Mutations in a nanobody designed against a phage Gp36 family protein

The target is a phage Gp36 family protein from Comamonadaceae.

Target sequence: MPYATPERFIESYGLEETVQLLTDEEKLLTAQLLKDAIAGTWTGSPSQEEKDAALSALGRFMRKLETQSNVMDGYLRPAVVLPLSTEDANAGTLEECCLALTRCALSDDSDNSTEQMASCCKDWRSWLRDIANGKVKLAGANGQAVPQSGGTRTGQSKTMYQWPGHGMGTWRGRP

Starting nanobody, numbered sequentially along the chain: EVQLVESGGGVVQPGGSLRLSCVASRINVRLFIMAWYRQTPGNQRDWLATIFSSGITNYADSVKGRFTVSRDNAKNTVYLQMNSLRPEDTALYYCRDFSFNYWGQGTLVTVSS

In silico complex, binder last:
Amino acid sequence: MPYATPERFIESYGLEETVQLLTDEEKLLTAQLLKDAIAGTWTGSPSQEEKDAALSALGRFMRKLETQSNVMDGYLRPAVVLPLSTEDANAGTLEECCLALTRCALSDDSDNSTEQMASCCKDWRSWLRDIANGKVKLAGANGQAVPQSGGTRTGQSKTMYQWPGHGMGTWRGRP
Amino acid sequence: EVQLVESGGGVVQPGGSLRLSCVASRINVRLFIMAWYRQTPGNQRDWLATIFSSGITNYADSVKGRFTVSRDNAKNTVYLQMNSLRPEDTALYYCRDFSFNYWGQGTLVTVSS
Repeated sequence: MPYATPERFIESYGLEETVQLLTDEEKLLTAQLLKDAIAGTWTGSPSQEEKDAALSALGRFMRKLETQSNVMDGYLRPAVVLPLSTEDANAGTLEECCLALTRCALSDDSDNSTEQMASCCKDWRSWLRDIANGKVKLAGANGQAVPQSGGTRTGQSKTMYQWPGHGMGTWRGRP
Repeated sequence: EVQLVESGGGVVQPGGSLRLSCVASRINVRLFIMAWYRQTPGNQRDWLATIFSSGITNYADSVKGRFTVSRDNAKNTVYLQMNSLRPEDTALYYCRDFSFNYWGQGTLVTVSS
């Protein structure tokens, strides 16, 4: 299961940016079509071509969310017992990481990358490396560290809780 | 590589039922968007039904109430249950994956007396 959803991506970065990142060469994708595809129902009477474009866009979206979640698991596995409980997986920081990495992946595919996006994703990858190396412990739903896989930890670390770019114009101000 | 293999087609009388299967490899059908299409000679492939990762389904008006899409995550398989079949349902039926845009080879359904 991916650490993030299309709905949470849209909450974080906005519907307009999400449509731009997912738009194909024919430019059939609209905000309404994307929302409808996510919801699983069609407003109005879109053509088959419009439905196919929206479903293809959502398919690419879901593929990237899964791929980036699998990349994250590659970093987590040396230090963290996987799979996480549902509560710990939903504790928030993994979601934020997955959203950022997915945004970068979609931006790279569409040549819409910015220096700010690239820097943000570099910092998130550094955070993942710090978890893999035992410098940072991933907090669970109860505020305590998630179950550790053991063996590879080298001590405690309190670095890398800063993640630049989070909340810059793309953060929706949720809790 | 993704492979999609349809099966379950055959000859059936009007009013009859068939269940089509689409077995997927190298993708998890639970996590992706899968759909069924059909094609008659000389025509484009027509969309019939979609199943989303959430389990939400939707249908073309021509089949709504008669066809049901479902999936079995343990078997990595998507199904199309077709009831109350009509002669105009005679077609080659395809499954499609939207994440990689792969199509199966198709399975033939013939509805005739």

All structures and effects on binding described here are computed, and none has been tested by experiment.

1. The starting nanobody is the first template, the design on which mutants are built and against which they are judged. Its Phe98, in CDR3, rests against the target's helical residues Leu55 and Ser56. Following mutation of Phe98 to Trp, predicted binding is reduced, and the template is kept. The mutant cannot be placed reliably on the target, so its contacts are unknown. The indole may be too large for the space that the phenyl ring occupies.

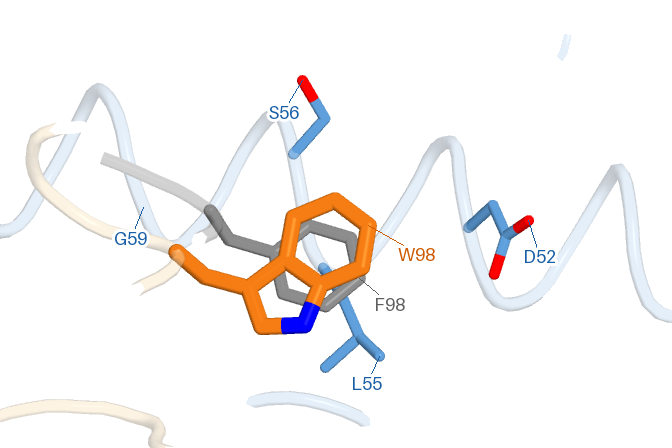
Phe98 to Trp near target Asp52, Leu55, Ser56 and Gly59, with the old side chain in gray, the new one in orange and target residues in blue. Each close-up shows one of several predicted models, with close polar atoms joined by dashes; a bond that most other predictions lack is treated as absent in the text.

2. Thr50, in the binder's CDR2, only grazes target Leu55. All told, the Thr50 to Trp variant is predicted to bind the target more weakly, and it is set aside. No dependable pose emerges. A light contact need not mean that there is room to fill, and tryptophan may crowd the target or neighboring binder side chains.

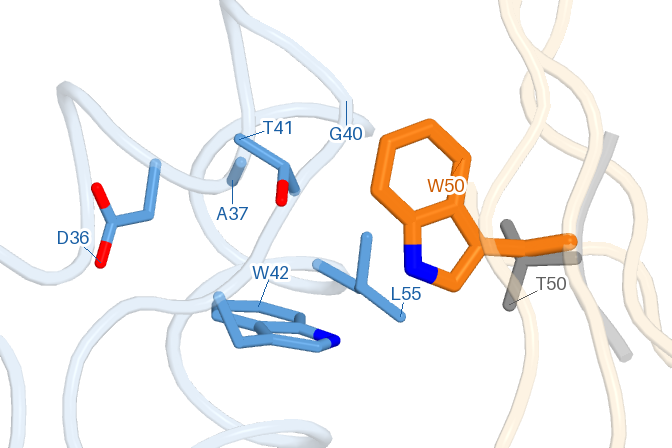
Thr50 to Trp, shown with target Ala37, Gly40, Trp42 and Leu55.

3. Binder Phe98, which lies against target Leu55 and Ser56, is mutated to Ile. With this mutation, the modeled hold of the binder on the target loosens greatly, and the template stands. The mutant's position is uncertain. Hydrophobicity alone appears insufficient, perhaps because a branched side chain cannot present a flat face to the helix.

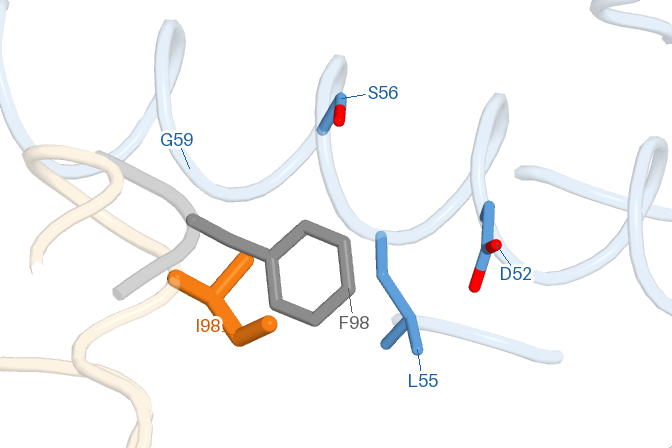
Phe98 to Ile beside target Asp52, Leu55, Ser56 and Gly59.

4. The same ring over target Leu55 and Ser56 is trimmed to a methyl group. With Phe98 to Ala, the binder is expected to bind far less tightly, and Phe98 stays. Again the complex is poorly defined. Since Trp costs less than Ile or Ala, the site seems to prefer an aromatic ring, ideally one the size of phenylalanine's.

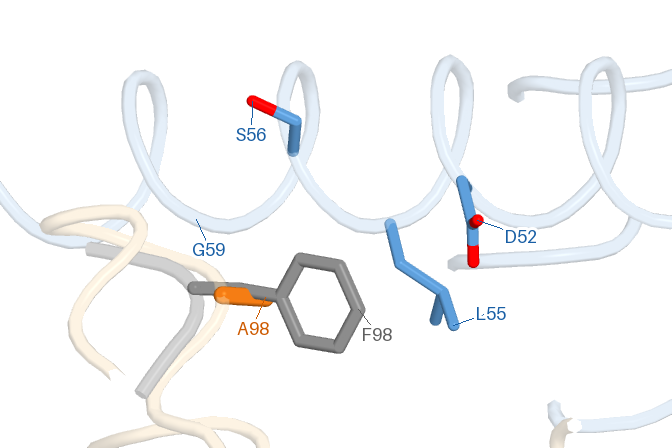
Phe98 to Ala, with target Asp52, Leu55, Ser56 and Gly59 drawn.

5. Ser99, in the binder's CDR3, hydrogen-bonds through its backbone to target Arg63. Following mutation of Ser99 to His, computed binding is reduced, and the mutation is dropped. No trustworthy pose is available. A backbone bond requires the loop to approach closely, and an imidazole ring may hold it away from the helix.

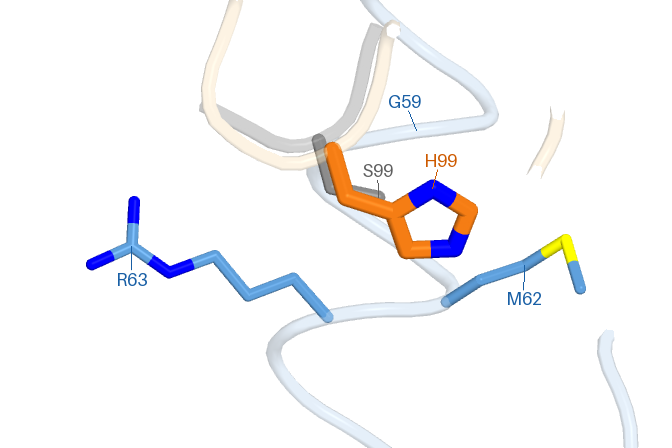
Ser99 to His near target Gly59, Met62 and Arg63.

6. This mutant combines Phe32 to Tyr with Ser99 to Asp. In the template, Phe32 of CDR1 leans on target Met62 and Glu66, while the backbone of Ser99 bonds to target Arg63. All told, the double variant is predicted to bind more weakly, and neither mutation is kept. Its placement is unreliable, and the two effects cannot be separated. Putting a negative charge near Arg63 is evidently not enough to improve this combination.

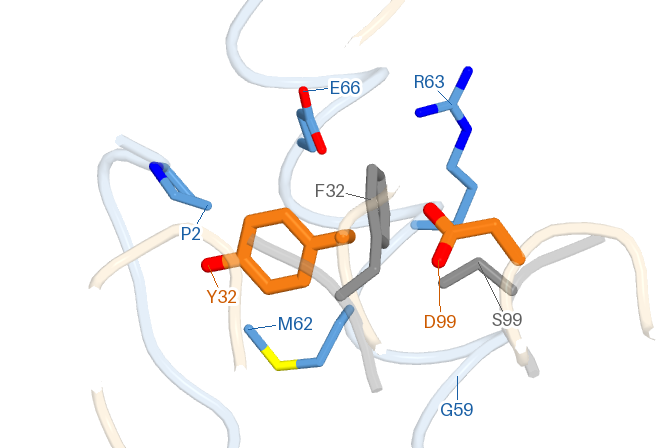
Phe32 to Tyr and Ser99 to Asp, shown with target Pro2, Gly59, Met62, Arg63 and Glu66.

7. Val29, in the binder's CDR1, has no persistent contact with the target. With Val29 to Gly, the predicted hold on the target tightens, and this mutant becomes the template. Gly29 merely brushes target Arg63 and Glu66, but the neighboring binder residue Arg30 now lies against Glu66, forming a backbone hydrogen bond and a salt bridge with it. Glycine permits backbone angles that valine disfavors, so it probably lets the loop settle closer to the helix.

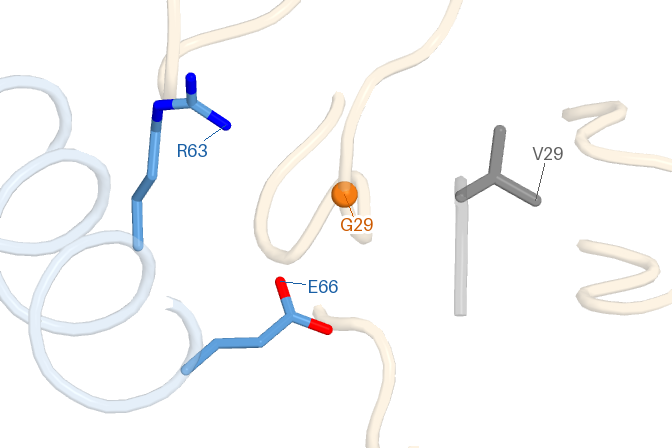
Val29 to Gly near target Arg63 and Glu66, with the old binder superposed on the new pose.

8. Arg96, in the binder's CDR3, forms a salt bridge with target Asp52. With Arg96 to Ser, the binder is expected to bind much less tightly, so the template is retained. Ser96 makes no lasting contact, and the backbone hydrogen bond from framework Arg45 to target Gln48 also disappears. Serine has neither the reach nor the charge to pair with Asp52, and that pairing may also steady the nearby framework against the target.

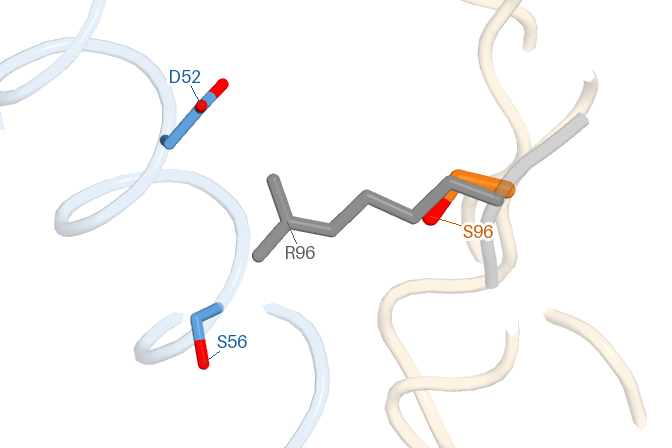
Arg96 to Ser, with target Asp52 and Ser56 drawn.

9. Phe52, in the binder's CDR2, sits against Gly40 in a loop of the target. Following mutation of Phe52 to Tyr, predicted binding is enhanced, and the mutation joins Gly29 in the template. Tyr52 keeps the contact with Gly40, also meets target Ala37, and hydrogen-bonds to the Ala37 backbone. The gain plausibly comes from the added hydroxyl, which finds a polar partner while the ring continues to pack.

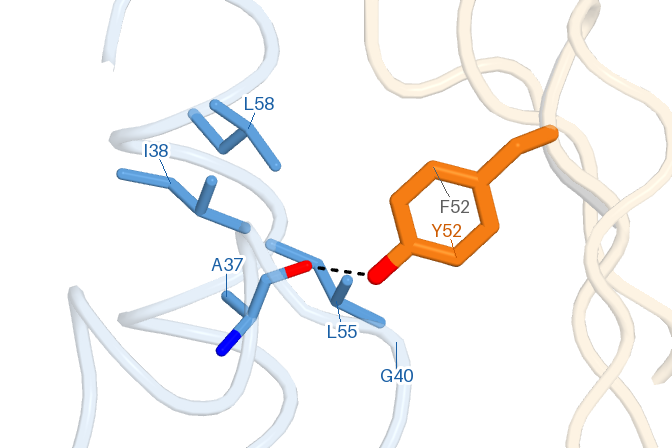
Phe52 to Tyr among target Ala37, Ile38, Gly40, Leu55 and Leu58.

10. Ile33, in the binder's CDR1, nestles against target Leu55 and Leu58. All told, the Ile33 to Thr variant is predicted to bind far more weakly, and it is discarded. The model gives no secure arrangement for the complex. Threonine is branched like isoleucine but shorter and polar, so it probably covers the leucines poorly and brings a hydroxyl into oily surroundings.

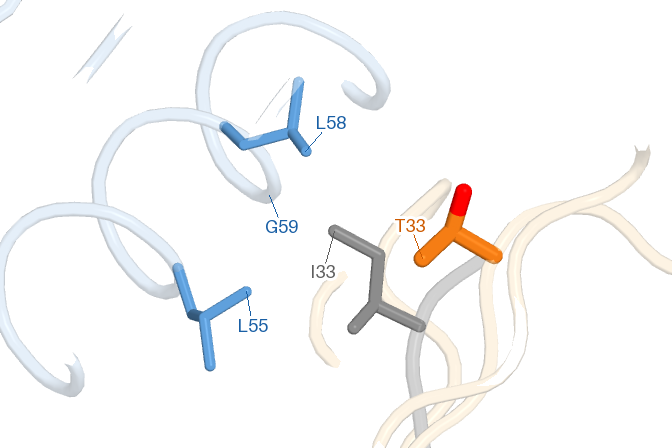
Ile33 to Thr beside target Leu55, Leu58 and Gly59.

11. Ile33 to Val is paired with Arg96 to Ile, altering the binder residues that contact target Leu55 and Leu58 and bridge to target Asp52, respectively. With these mutations, the modeled hold loosens greatly, and the template stands. Val33 scarcely reaches the leucines, Ile96 has no stable partner, and framework Trp47 loses its backbone hydrogen bond to target Gln48. Judging from mutant 8, losing the salt bridge could suffice to explain the result, so the cost of valine alone is unknown.

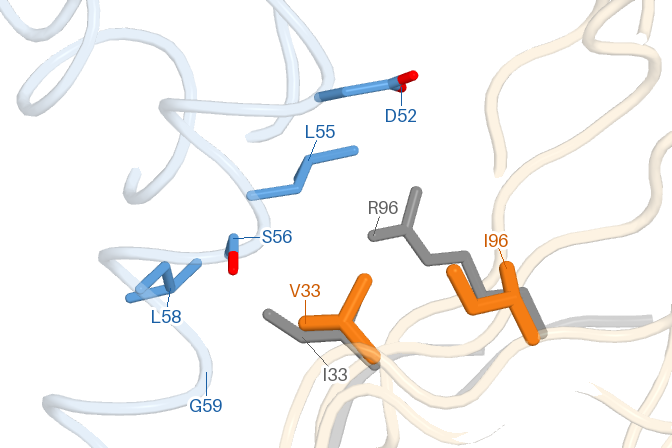
Ile33 to Val and Arg96 to Ile, shown with target Asp52, Leu55, Ser56, Leu58 and Gly59.

12. Two CDR1 mutations, Asn28 to Leu and Met34 to Arg, are made together. The backbone of Asn28 hydrogen-bonds to target Arg63, whereas Met34 has no regular contact with the target. With this pair, the binder is expected to bind more tightly, and both enter the template. Neither new residue touches the target consistently, but the contacts around them shift. Binder Leu31 now meets target Pro2 and Met62, and Ile33 also reaches Met62. Meanwhile, Phe32 leaves Met62 and Glu66, and Arg30 gives up its salt bridge to Glu66. The benefit may lie in a reshaped loop with better hydrophobic packing, though neither mutation can be credited alone.

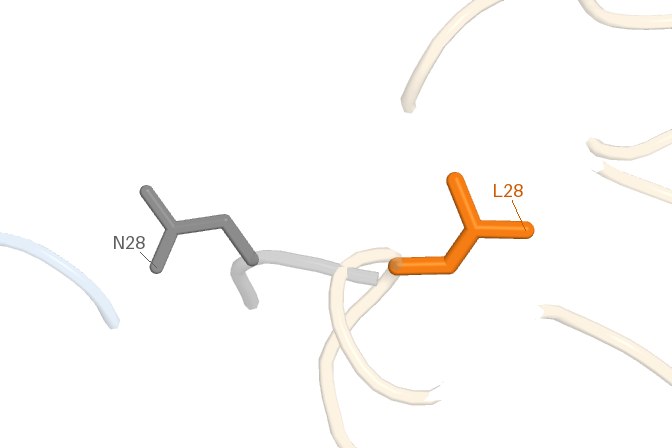
Asn28 to Leu, with the old binder superposed on the new pose and no target residue close enough to be drawn.

13. In the current template, binder Ser99 lies against target Gly59 and hydrogen-bonds to its backbone, while its own backbone bonds to target Arg63. Following mutation of Ser99 to Ala, predicted binding is essentially unaltered, and serine is retained. Ala99 preserves the packing with Gly59 but not the hydrogen bonds, and binder Ile27 gains a backbone bond to Arg63, which may compensate. Taken with the earlier His mutant and the Asp-containing pair, this suggests that small size matters more here than the hydroxyl.

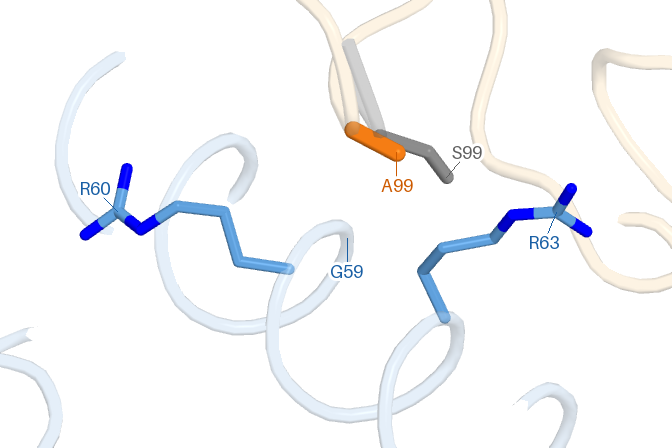
Ser99 to Ala near target Gly59, Arg60 and Arg63.

14. Binder Arg30 now engages target Glu66 through a backbone hydrogen bond. All told, the Arg30 to Ile variant is predicted to bind the target about as well as the template, which is kept. Ile30 maintains that bond and adds a contact with target Met1. The tolerance probably arises because a main-chain bond needs no particular side chain, and the salt bridge is already absent from the template.

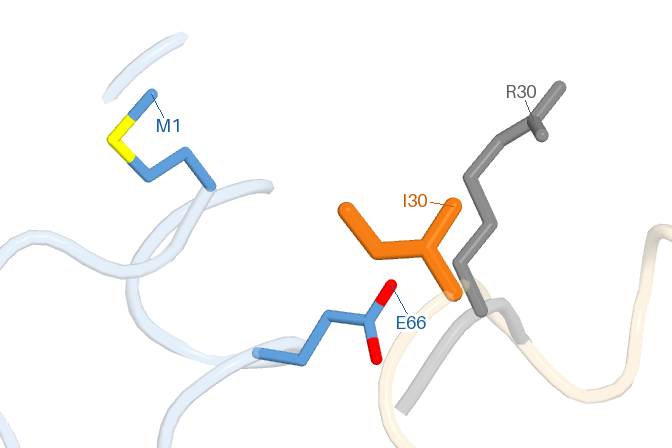
Arg30 to Ile, with target Met1 and Glu66 drawn.

15. Ile56, in the binder's CDR2, rests on target Gly40. With Ile56 to Tyr, the computed hold on the target loosens, and isoleucine stays. Tyr56 still touches Gly40 and extends to target Ala39, so the contacts do not explain the loss.

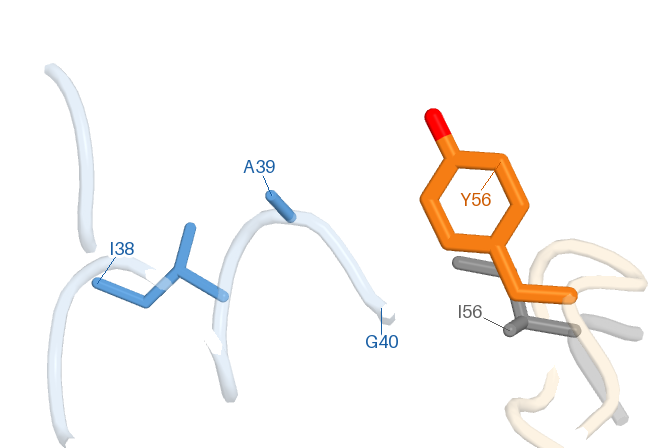
Ile56 to Tyr beside target Ile38, Ala39 and Gly40.

The best design overall is mutant 12, which carries Asn28 to Leu, Val29 to Gly, Met34 to Arg and Phe52 to Tyr. It is predicted to bind far better than the starting nanobody, and its interface is modeled with confidence.

Final nanobody: EVQLVESGGGVVQPGGSLRLSCVASRILGRLFIRAWYRQTPGNQRDWLATIYSSGITNYADSVKGRFTVSRDNAKNTVYLQMNSLRPEDTALYYCRDFSFNYWGQGTLVTVSS

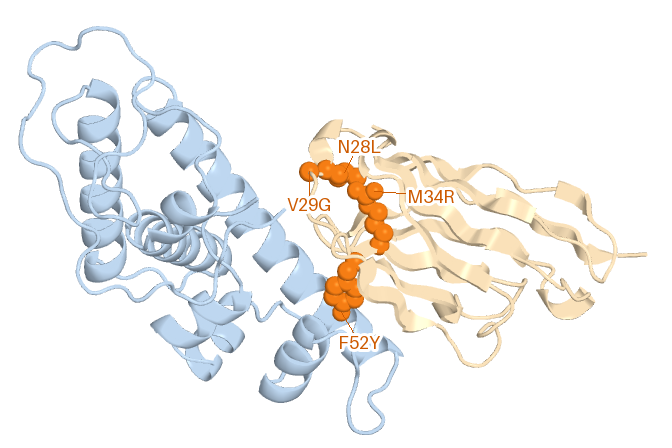
The whole final complex, with the target in pale blue, the binder in pale orange and the side chains that differ from the start as orange spheres.

The predictions favor a binder that covers the target's helical face from Asp52 to Glu66 with closely fitted side chains. Target Asp52 calls for a long, positively charged partner, supplied by Arg96 and accompanied by a hydrogen bond from framework Tyr37. The surface around target Leu55 is best served by the phenyl ring of Phe98 and the full nonpolar length of Ile33, which also reaches Leu58 and Met62. A small residue, Ser or Ala, suits binder position 99 opposite target Gly59.

At the edges, the models favor Tyr52, which both packs and bonds to the backbone of target Ala37. They also favor a CDR1 with Gly29 and the Leu28 and Arg34 pair, in which Leu31 meets target Met1, Pro2 and Met62 and the backbone of residue 30, whether Arg or Ile, bonds to target Glu66. The changes to avoid, by these predictions, are removing the charge at binder position 96, putting a shorter, polar residue at 33, replacing the phenyl ring at 98, and introducing bulky rings at 50, 56 or 99.